# Reshaping a nanobody against an RNase H family protein

The surface this nanobody covers, on an RNase H family protein from Clostridium scindens, consists of strands bearing hydrophobic side chains, neighbouring loops and an acidic helical patch.

Target sequence: MYEIHIFTSVDSANTRKSKKTYQYRLTWKKEVREGTGEIEGTLHEATLQALVEAMRRINQSCKIHIHSGDRYVLNMIDSQLDRWAGNGFRTAKGEPVQSKGLWEELWRLAKGQLIITEKGE

Starting nanobody: QVQLVESGGGLVQAGGSLRLSCAASGYISSNYVLGWFRQAPGKEREGVAAMKWSSWSTLYADSVKGRFTISRDKGKNTVYLQMDSLKPEDTATYYCAAGLSRSLDDEIDQWGQGTQVTVSS

Backbone model:
């Protein structure tokens, strides 16, 4: 089984909606792949966008270590993502979860992957 | 230190089902990955299924996808392997294993004693 490490960063810790530049880096064995982009969004939306783009570049089942300073996103991956997938990505009041589209895509990409969140990063 | 005890192995006809249990004694860190390995006579030990103890994601060997399901019950400190549509080539000793999630797969901390599964035609 392959192990892949994904590292994400965003150019600002500002949580409110604004222009954000995000980056990601994938490493496995001795290989490195990188990407960057811009999004008008919250800190968490930028982190999600980086993760989605990084995971789109993974073409086989593997153990994926996600390193991010965005502990909220990592916690939601661990505690909420499967529940949202089971309830149509809705809050307890029946409203769509914030950033539903990005969470849906992350769920789709995570199928068949062992996801390890690295919260000490 | 965690101790792992497997049970549920046995002799079954091809097409049948078995459910393996791996009871853990002691505390299982939220950072642990638990999984099942198997070894047939004359072959190397191979990974079968894995999951993060505190999360939902799973990983399966290609040879068992769609037939085997890993799960856990935190209240019983137990990991399960549901094996359906068994084939003679699934015959092996099955081992429960646990290790810290941040390391490569060569960092298995604990192995169970193994339980034999034999699938006859």
């Amino acid at each position: 089984m392959y192990e892949i490490h994904i590292f994400t960063s965003v150019d600002s810790a500002n949580t409110r909606k604004s222009k954000k530049t995000y980056q990601y880096r994938l490493t496995w064995k001795k290989e490195v792949r990188e990407g960057t982009g811009e999004i008008e969004g919250t800190l968490h939306e930028a982190t999600l966008q980086a993760l989605v783009e990084a995971m789109r570049r993974i073409n086989q089942s593997c153990k994926i270590h996600i390193h991010s300073g965005d502990r909220y996103v990592l916690n939601m991956i661990d505690s909420q993502l499967d529940r949202w997938a089971g309830n149509g990505f809705r809050t307890a009041k029946g409203e769509p979860v914030q950033s539903k589209g990005l969470w849906e895509e992350l769920w789709r990409l995570a199928k068949g992957q062992l996801i390890i969140t690295e919260k000490g990063e | 230190q965690v101790q792992l005890v497997e049970s549920g192995g046995g002799l079954v006809q091809a097409g049948g089902s078995l459910r393996l249990s791996c009871a853990a004694s002691g505390y299982i860190s939220s950072n642990y990955v638990l999984g099942w390995f198997r070894q047939a006579p004359g072959k190397e030990r191979e990974g079968v299924a894995a999951m993060k103890w505190s999360s939902w994601s799973t990983l399966y060997a290609d040879s068992v996808k769609g037939r085997f399901t890993i799960s856990r019950d935190k209240g019983k400190n137990t990991v399960y392997l549901q094996m359906d549509s068994l084939k003679p080539e699934d015959t092996a000793t099955y081992y429960c294993a646990a290790g810290l999630s941040r390391s490569l797969d060569d960092e298995i901390d604990q192995w169970g004693q193994g339980t034999q599964v034999t699938v006859s035609s």

Every structure and binding outcome here comes from computation, with nothing measured. Numbering runs sequentially along each chain and follows no antibody scheme.

Initially, the binder's CDR2 lies against target Leu114, Ile115 and Ile116 and reaches Asp78 and Asp82, while CDR3 meets target Lys63. Each variant changes the template, meaning the best binder so far.

## S55I/L100I/L104W

Problem: Binder Ser55 in CDR2 grazes target Asp78. In CDR3, Leu100 has no steady partner and Leu104 brushes target Glu3. Does binding go down after S55I/L100I/L104W?

Solution: Yes, predicted binding goes down, so the template stays. Ile55 rests against target Asp82, but neither CDR3 replacement finds a lasting contact. Hydrogen bonds appear elsewhere, yet binder Trp56 loses its hold on target Ile77 and Leu81, which may outweigh them.

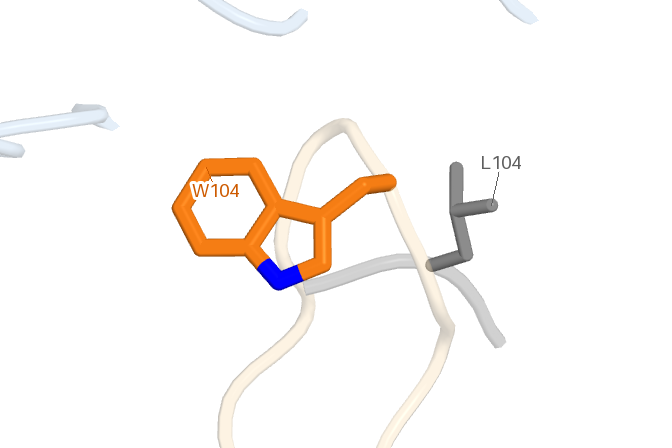
L104W is shown with the old binder laid onto the new pose, old side chain gray and new orange; target residues, blue in close-ups, are too distant to draw here. Each close-up shows one of several predicted models, with close polar atoms joined by dashes; the text goes by what most predictions agree on, which may be fewer bonds.

## K52R/T58S/L59F

Problem: In CDR2, Lys52 forms a salt bridge with target Asp78, Thr58 skims target Gly112 through Leu114, and Leu59 nestles among target Met1, Ser61, Cys62 and Leu114. Can we order K52R/T58S/L59F without fear of losing binding?

Solution: No, binding is expected to drop sharply, and no reliable pose emerges. The larger arginine or phenylalanine may fit poorly.

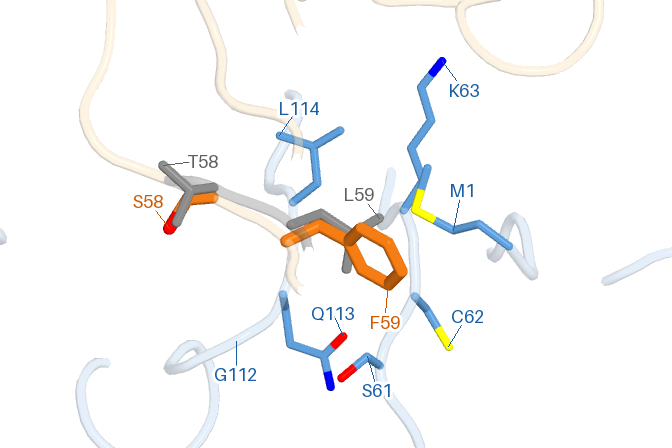
L59F and T58S appear with target residues including Met1, Cys62, Gln113 and Leu114.

## L59T/S101L/R102D

Problem: Binder Leu59 sits against target Met1 and Leu114. In CDR3, Ser101 touches target Ile116 and hydrogen-bonds through its backbone to target Lys63, while Arg102 just reaches target Glu118. Does L59T/S101L/R102D improve or spoil binding?

Solution: It badly spoils predicted binding and leaves the pose uncertain. Threonine offers less hydrophobic surface, leucine may crowd Ile116, and aspartate could repel Glu118.

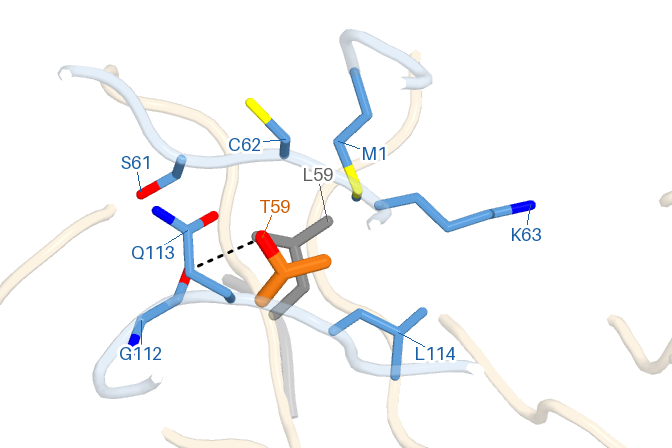
L59T is shown with target Met1, Ser61, Cys62 and Leu114.

## L59Y/S101H

Problem: Binder Leu59 and Ser101 lean on target Leu114 and Ile116, respectively. Does binding rise when L59Y/S101H puts rings at both positions?

Solution: No, computed binding falls steeply. With no trustworthy pose, crowding by either ring is only a plausible explanation.

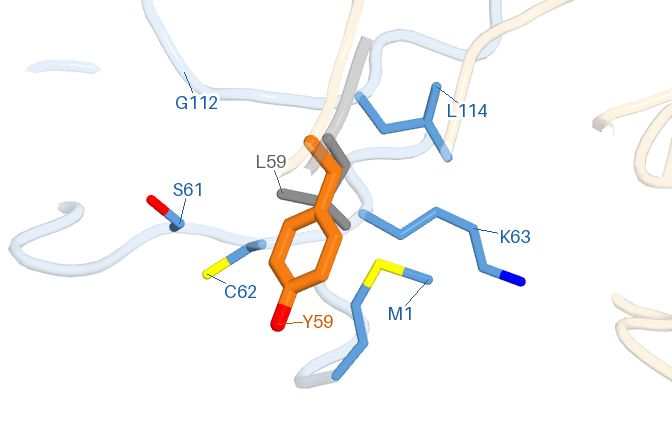
L59Y is shown with target Met1, Cys62, Lys63 and Leu114.

## K52V/W56K/L104Y

Problem: Binder Lys52 pairs with target Asp78, and binder Leu104 grazes target Glu3. CDR2's Trp56 lies against target Leu81, Asp82, Trp107 and Ala110 and hydrogen-bonds to the backbone of Ile77. Does K52V/W56K/L104Y weaken binding?

Solution: Yes, modelled binding weakens, and the binder cannot be placed reliably. Valine cannot keep the salt bridge and lysine lacks tryptophan's broad face, so either could contribute.

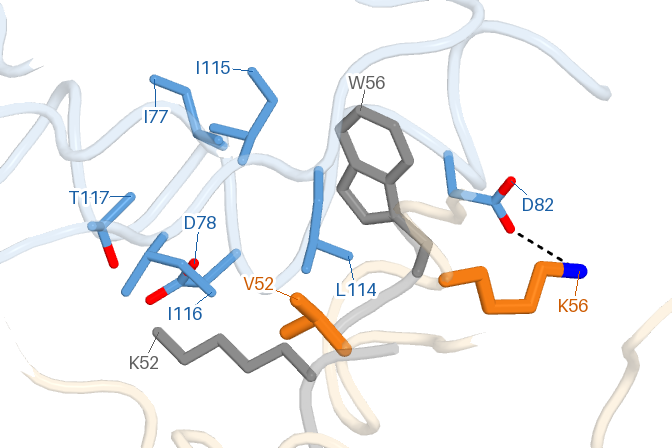
W56K and K52V appear with target Ile77, Asp78, Asp82 and Ile116.

## N31D/W56S/S101A

Problem: CDR1's Asn31 has no stable contact, binder Trp56 covers the patch around target Trp107, and binder Ser101 meets target Lys63 and Ile116. Is N31D/W56S/S101A safe to order?

Solution: No, binding is predicted to drop. The pose is unresolved, so contacts cannot tell us which change is responsible.

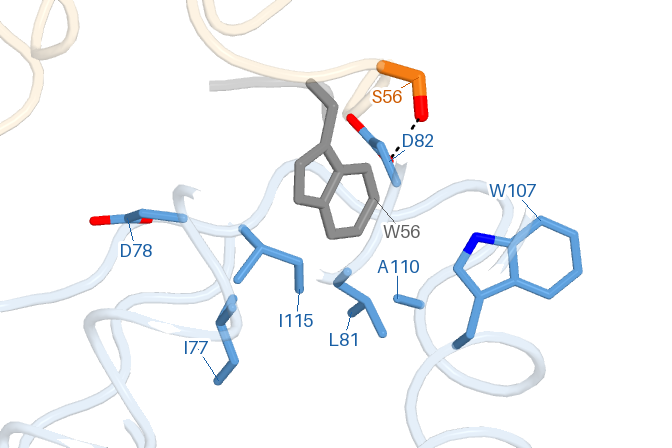
W56S is shown with target Leu81, Asp82, Trp107 and Ala110.

## W56F/L100D/S101V

Problem: Binder Trp56 bonds to the backbone of target Ile77, binder Leu100 lacks a partner, and binder Ser101 adjoins target Ile116. Does W56F/L100D/S101V help or harm binding?

Solution: It does great harm to predicted binding, and no dependable pose remains. Branched valine may fit poorly, or the added negative charge may be unwelcome.

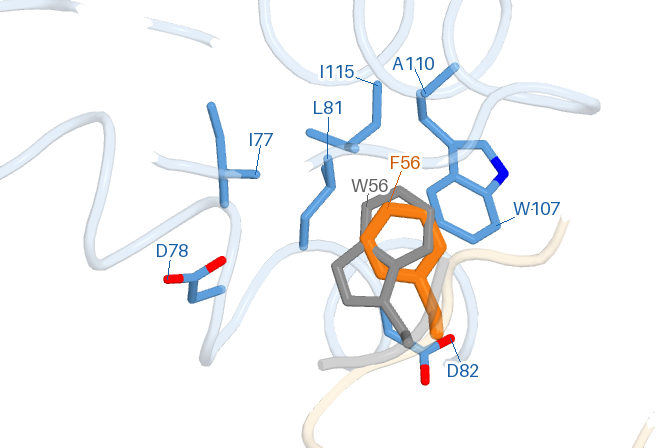
W56F is shown with target Ile77, Leu81, Asp82 and Trp107.

## S57Q/L59M/S103Y

Problem: CDR2's Ser57 hydrogen-bonds to the backbone of target Ile115, binder Leu59 contacts target Leu114, and CDR3's Ser103 brushes target Lys63. Will binding rise after S57Q/L59M/S103Y?

Solution: No, computed binding falls a long way, without a settled pose. One possibility is that glutamine is too long to sit where serine meets the strand.

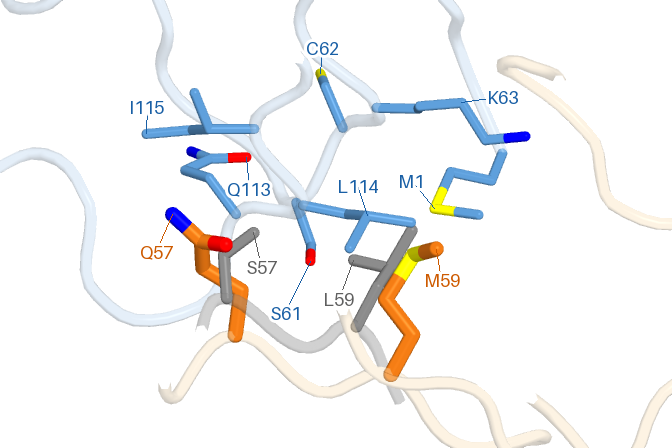
L59M and S57Q appear with target Met1, Cys62, Leu114 and Ile115.

## S55T/S101A/L104Y

Problem: Binder Ser55 and Leu104 only graze target Asp78 and Glu3, respectively, while binder Ser101 meets target Lys63 and Ile116. Does binding decline after S55T/S101A/L104Y?

Solution: No, predicted binding goes up instead, and this variant becomes the template. Thr55 rests on target Asp78, Ala101 stays against target Ile116, and Tyr104 reaches target His5. Closer packing and a small nonpolar group beside the isoleucine may both help, though the changes share the credit.

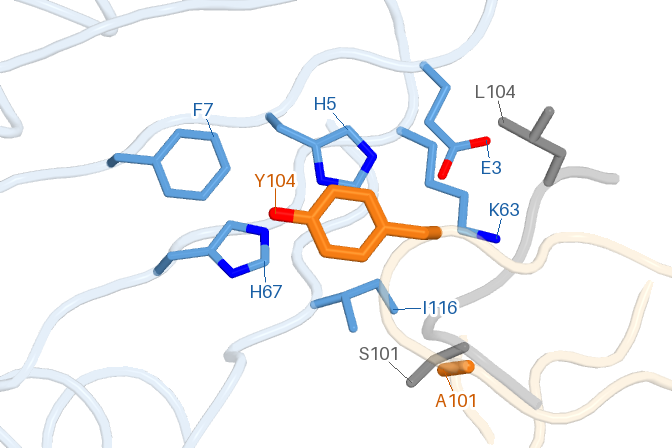
S101A and L104Y appear with target Glu3, His5, Lys63 and Ile116.

## W56S/T58S/D105P

Problem: Binder Trp56 spans target Leu81, Asp82, Trp107 and Ala110, binder Thr58 skims target Gln113, and CDR3's Asp105 has no regular partner. Can we order W56S/T58S/D105P without sacrificing binding?

Solution: Yes, binding is predicted to improve greatly, and all three changes join the template. Ser56 hydrogen-bonds to target Asp82 through both side chain and backbone, Ser58 pairs backbone to backbone with target Gln113, and Pro105 lies on target Met1. Binder Ser57 loses some packing but bonds to the backbone of target Gln113, and binder Arg102's backbone bonds to target Lys63.

Smaller side chains may let CDR2 settle into a better hydrogen-bonding position. Yet W56S and T58S each appear in an earlier losing variant, so their value seems to depend on the accompanying residues.

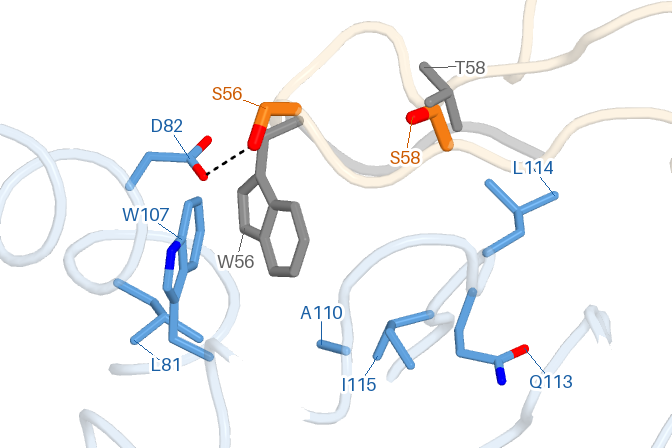
W56S and T58S appear with target Asp82, Trp107, Gln113 and Leu114.

## K52Q/R102L/Y104H

Problem: Binder Lys52 forms a salt bridge with target Asp78, as binder Arg102 now does with target Glu118 and Glu121. Binder Tyr104's backbone bonds to target Lys63. Does K52Q/R102L/Y104H strengthen or spoil binding?

Solution: It severely spoils modelled binding, leaving no convincing pose. Removing positive charges that face acidic residues is a likely cause.

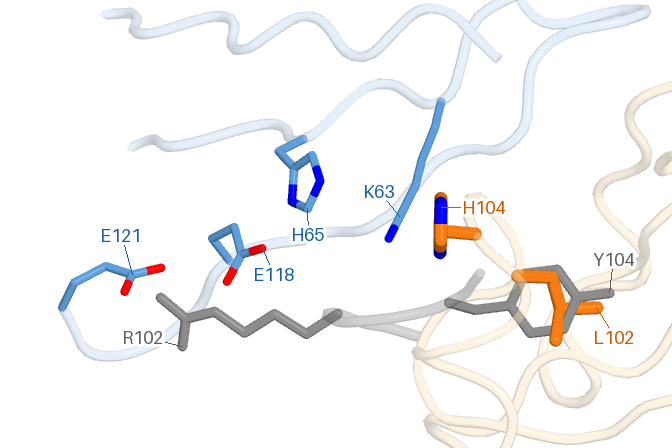
R102L and Y104H, with the variant laid onto the earlier pose, appear beside target Lys63, His65, Glu118 and Glu121.

## S56R/S58F

Problem: Binder Ser56 hydrogen-bonds to target Asp82, and binder Ser58 to the backbone of target Gln113. Does binding increase with S56R/S58F?

Solution: No, predicted binding falls sharply. Both backbone bonds survive, and Arg56 lies against target Asp82 and Trp107 without forming a salt bridge. The serine's side-chain bond is gone, and binder Lys52 leaves target Ile116, suggesting that the added bulk disturbs the loop.

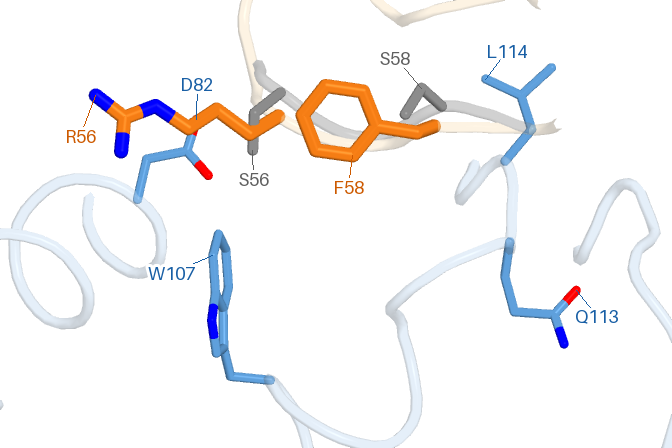
S56R and S58F appear with target Asp82, Trp107, Gln113 and Leu114.

## S58T/P105R

Problem: Binder Ser58 pairs with the backbone of target Gln113, and binder Pro105 touches target Met1. Does binding go down after S58T/P105R?

Solution: Yes, computed binding goes far down. Thr58 loses the backbone bond, Arg105 finds no steady partner, and the backbones of binder Ala101 and Arg102 release target Lys63. Some packing appears elsewhere, but serine, proline or both probably help align the hydrogen bonds.

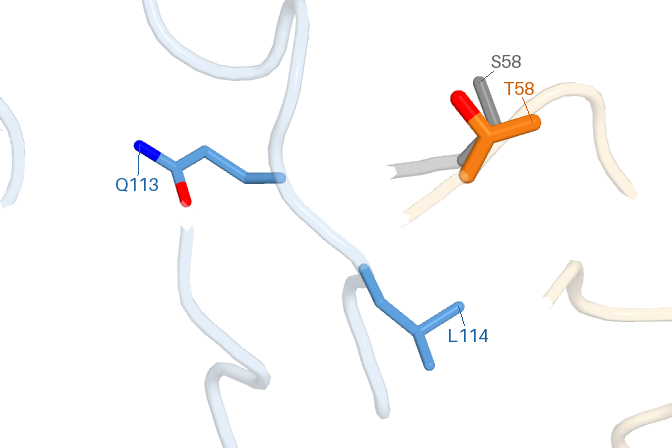
S58T is shown with target Gln113 and Leu114.

## S57H/L59I/R102H

Problem: Binder Ser57 bonds to the target backbone at Gln113 and Ile115, binder Leu59 sits among target Met1, Cys62, Lys63 and Leu114, and binder Arg102 pairs with target Glu118 and Glu121. Can we safely order S57H/L59I/R102H?

Solution: No, a large drop in binding is expected, and the pose becomes doubtful. Bulk at 57, altered branching at 59 and a mostly neutral histidine at 102 could each contribute.

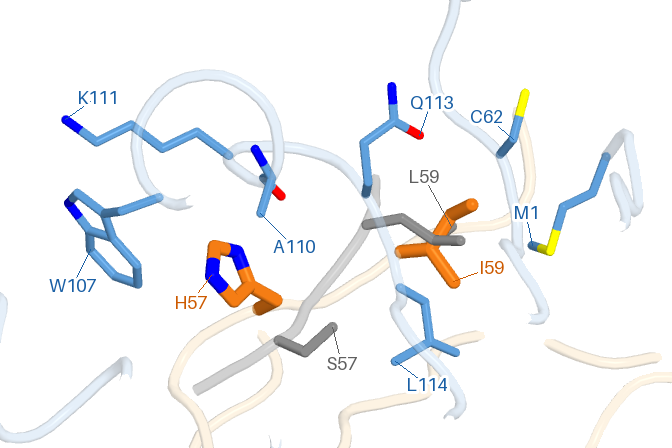
L59I and S57H appear with target Met1, Cys62, Gln113 and Leu114.

## S30D/L100K

Problem: Neither Ser30 in CDR1 nor Leu100 in CDR3 keeps a contact with the target. Does S30D/L100K improve or impair binding?

Solution: It improves predicted binding, and both changes are kept. Neither new residue has a steady target partner, so contacts do not explain the gain.

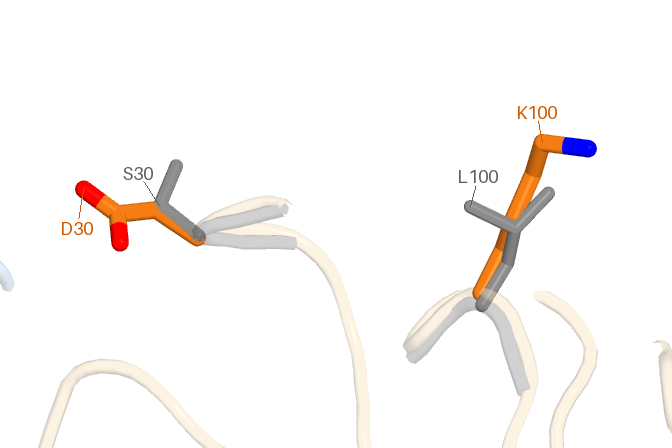
S30D and L100K are shown, with no target residue near enough to draw.

## V33S/S57G/A101V

Problem: CDR1's Val33 touches target Leu114, binder Ser57 bonds to target Gln113 and Ile115, and binder Ala101 meets target Lys63 and Ile116. Does binding rise after V33S/S57G/A101V?

Solution: No, modelled binding falls heavily, no pose is credible, and the template stays. Serine may weaken a hydrophobic contact, glycine lacks a hydrogen-bonding side chain, and valine may be too bulky.

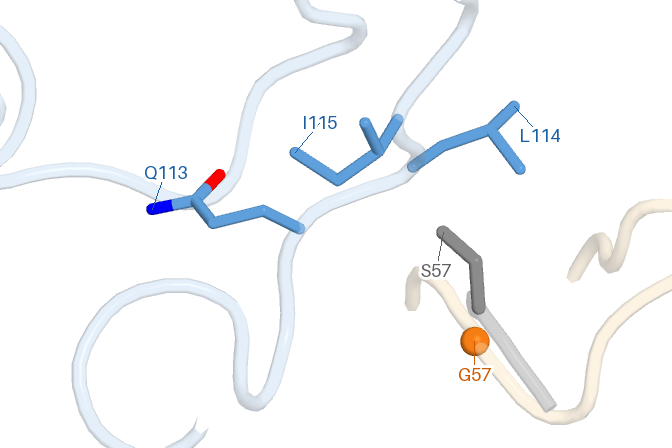
S57G, with the variant laid onto the earlier pose, appears beside target Gln113, Leu114 and Ile115.

## What this target wants

The best design carries S30D/S55T/W56S/T58S/L100K/S101A/L104Y/D105P. It is predicted to bind far better than the start, and its interface is modelled with confidence.

Final sequence: QVQLVESGGGLVQAGGSLRLSCAASGYISDNYVLGWFRQAPGKEREGVAAMKWSTSSSLYADSVKGRFTISRDKGKNTVYLQMDSLKPEDTATYYCAAGKARSYPDEIDQWGQGTQVTVSS

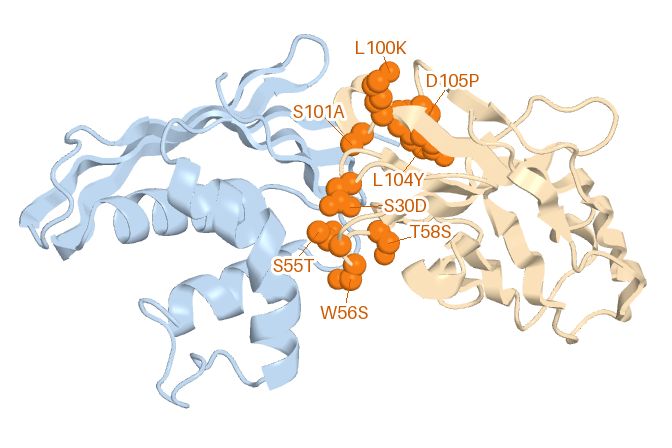
The final complex shows the target in pale blue, the binder in pale orange, and side chains that differ from the start as orange spheres.

The predictions favor a CDR2 with serines at 56, 57 and 58, hydrogen-bonding to target Asp82 and the backbone of Gln113 and Ile115. Modest hydrophobic side chains complete the fit: binder Val33 and Leu59 on target Leu114, and binder Ala101 on target Ile116. Positive charges at binder 52 and 102 answer target Asp78 and the Glu118 and Glu121 pair, while the CDR3 backbone holds target Lys63 and framework Lys65 bonds to target Ser61. Binder Asp30, Thr55, Lys100, Tyr104 and Pro105 belong to favored combinations.

The predictions discourage replacing binder Leu59 or Ser57, putting larger residues at 101, and disturbing the salt bridges. Because every variant combines changes, these preferences are inferences about groups of residues, and no change is proven on its own.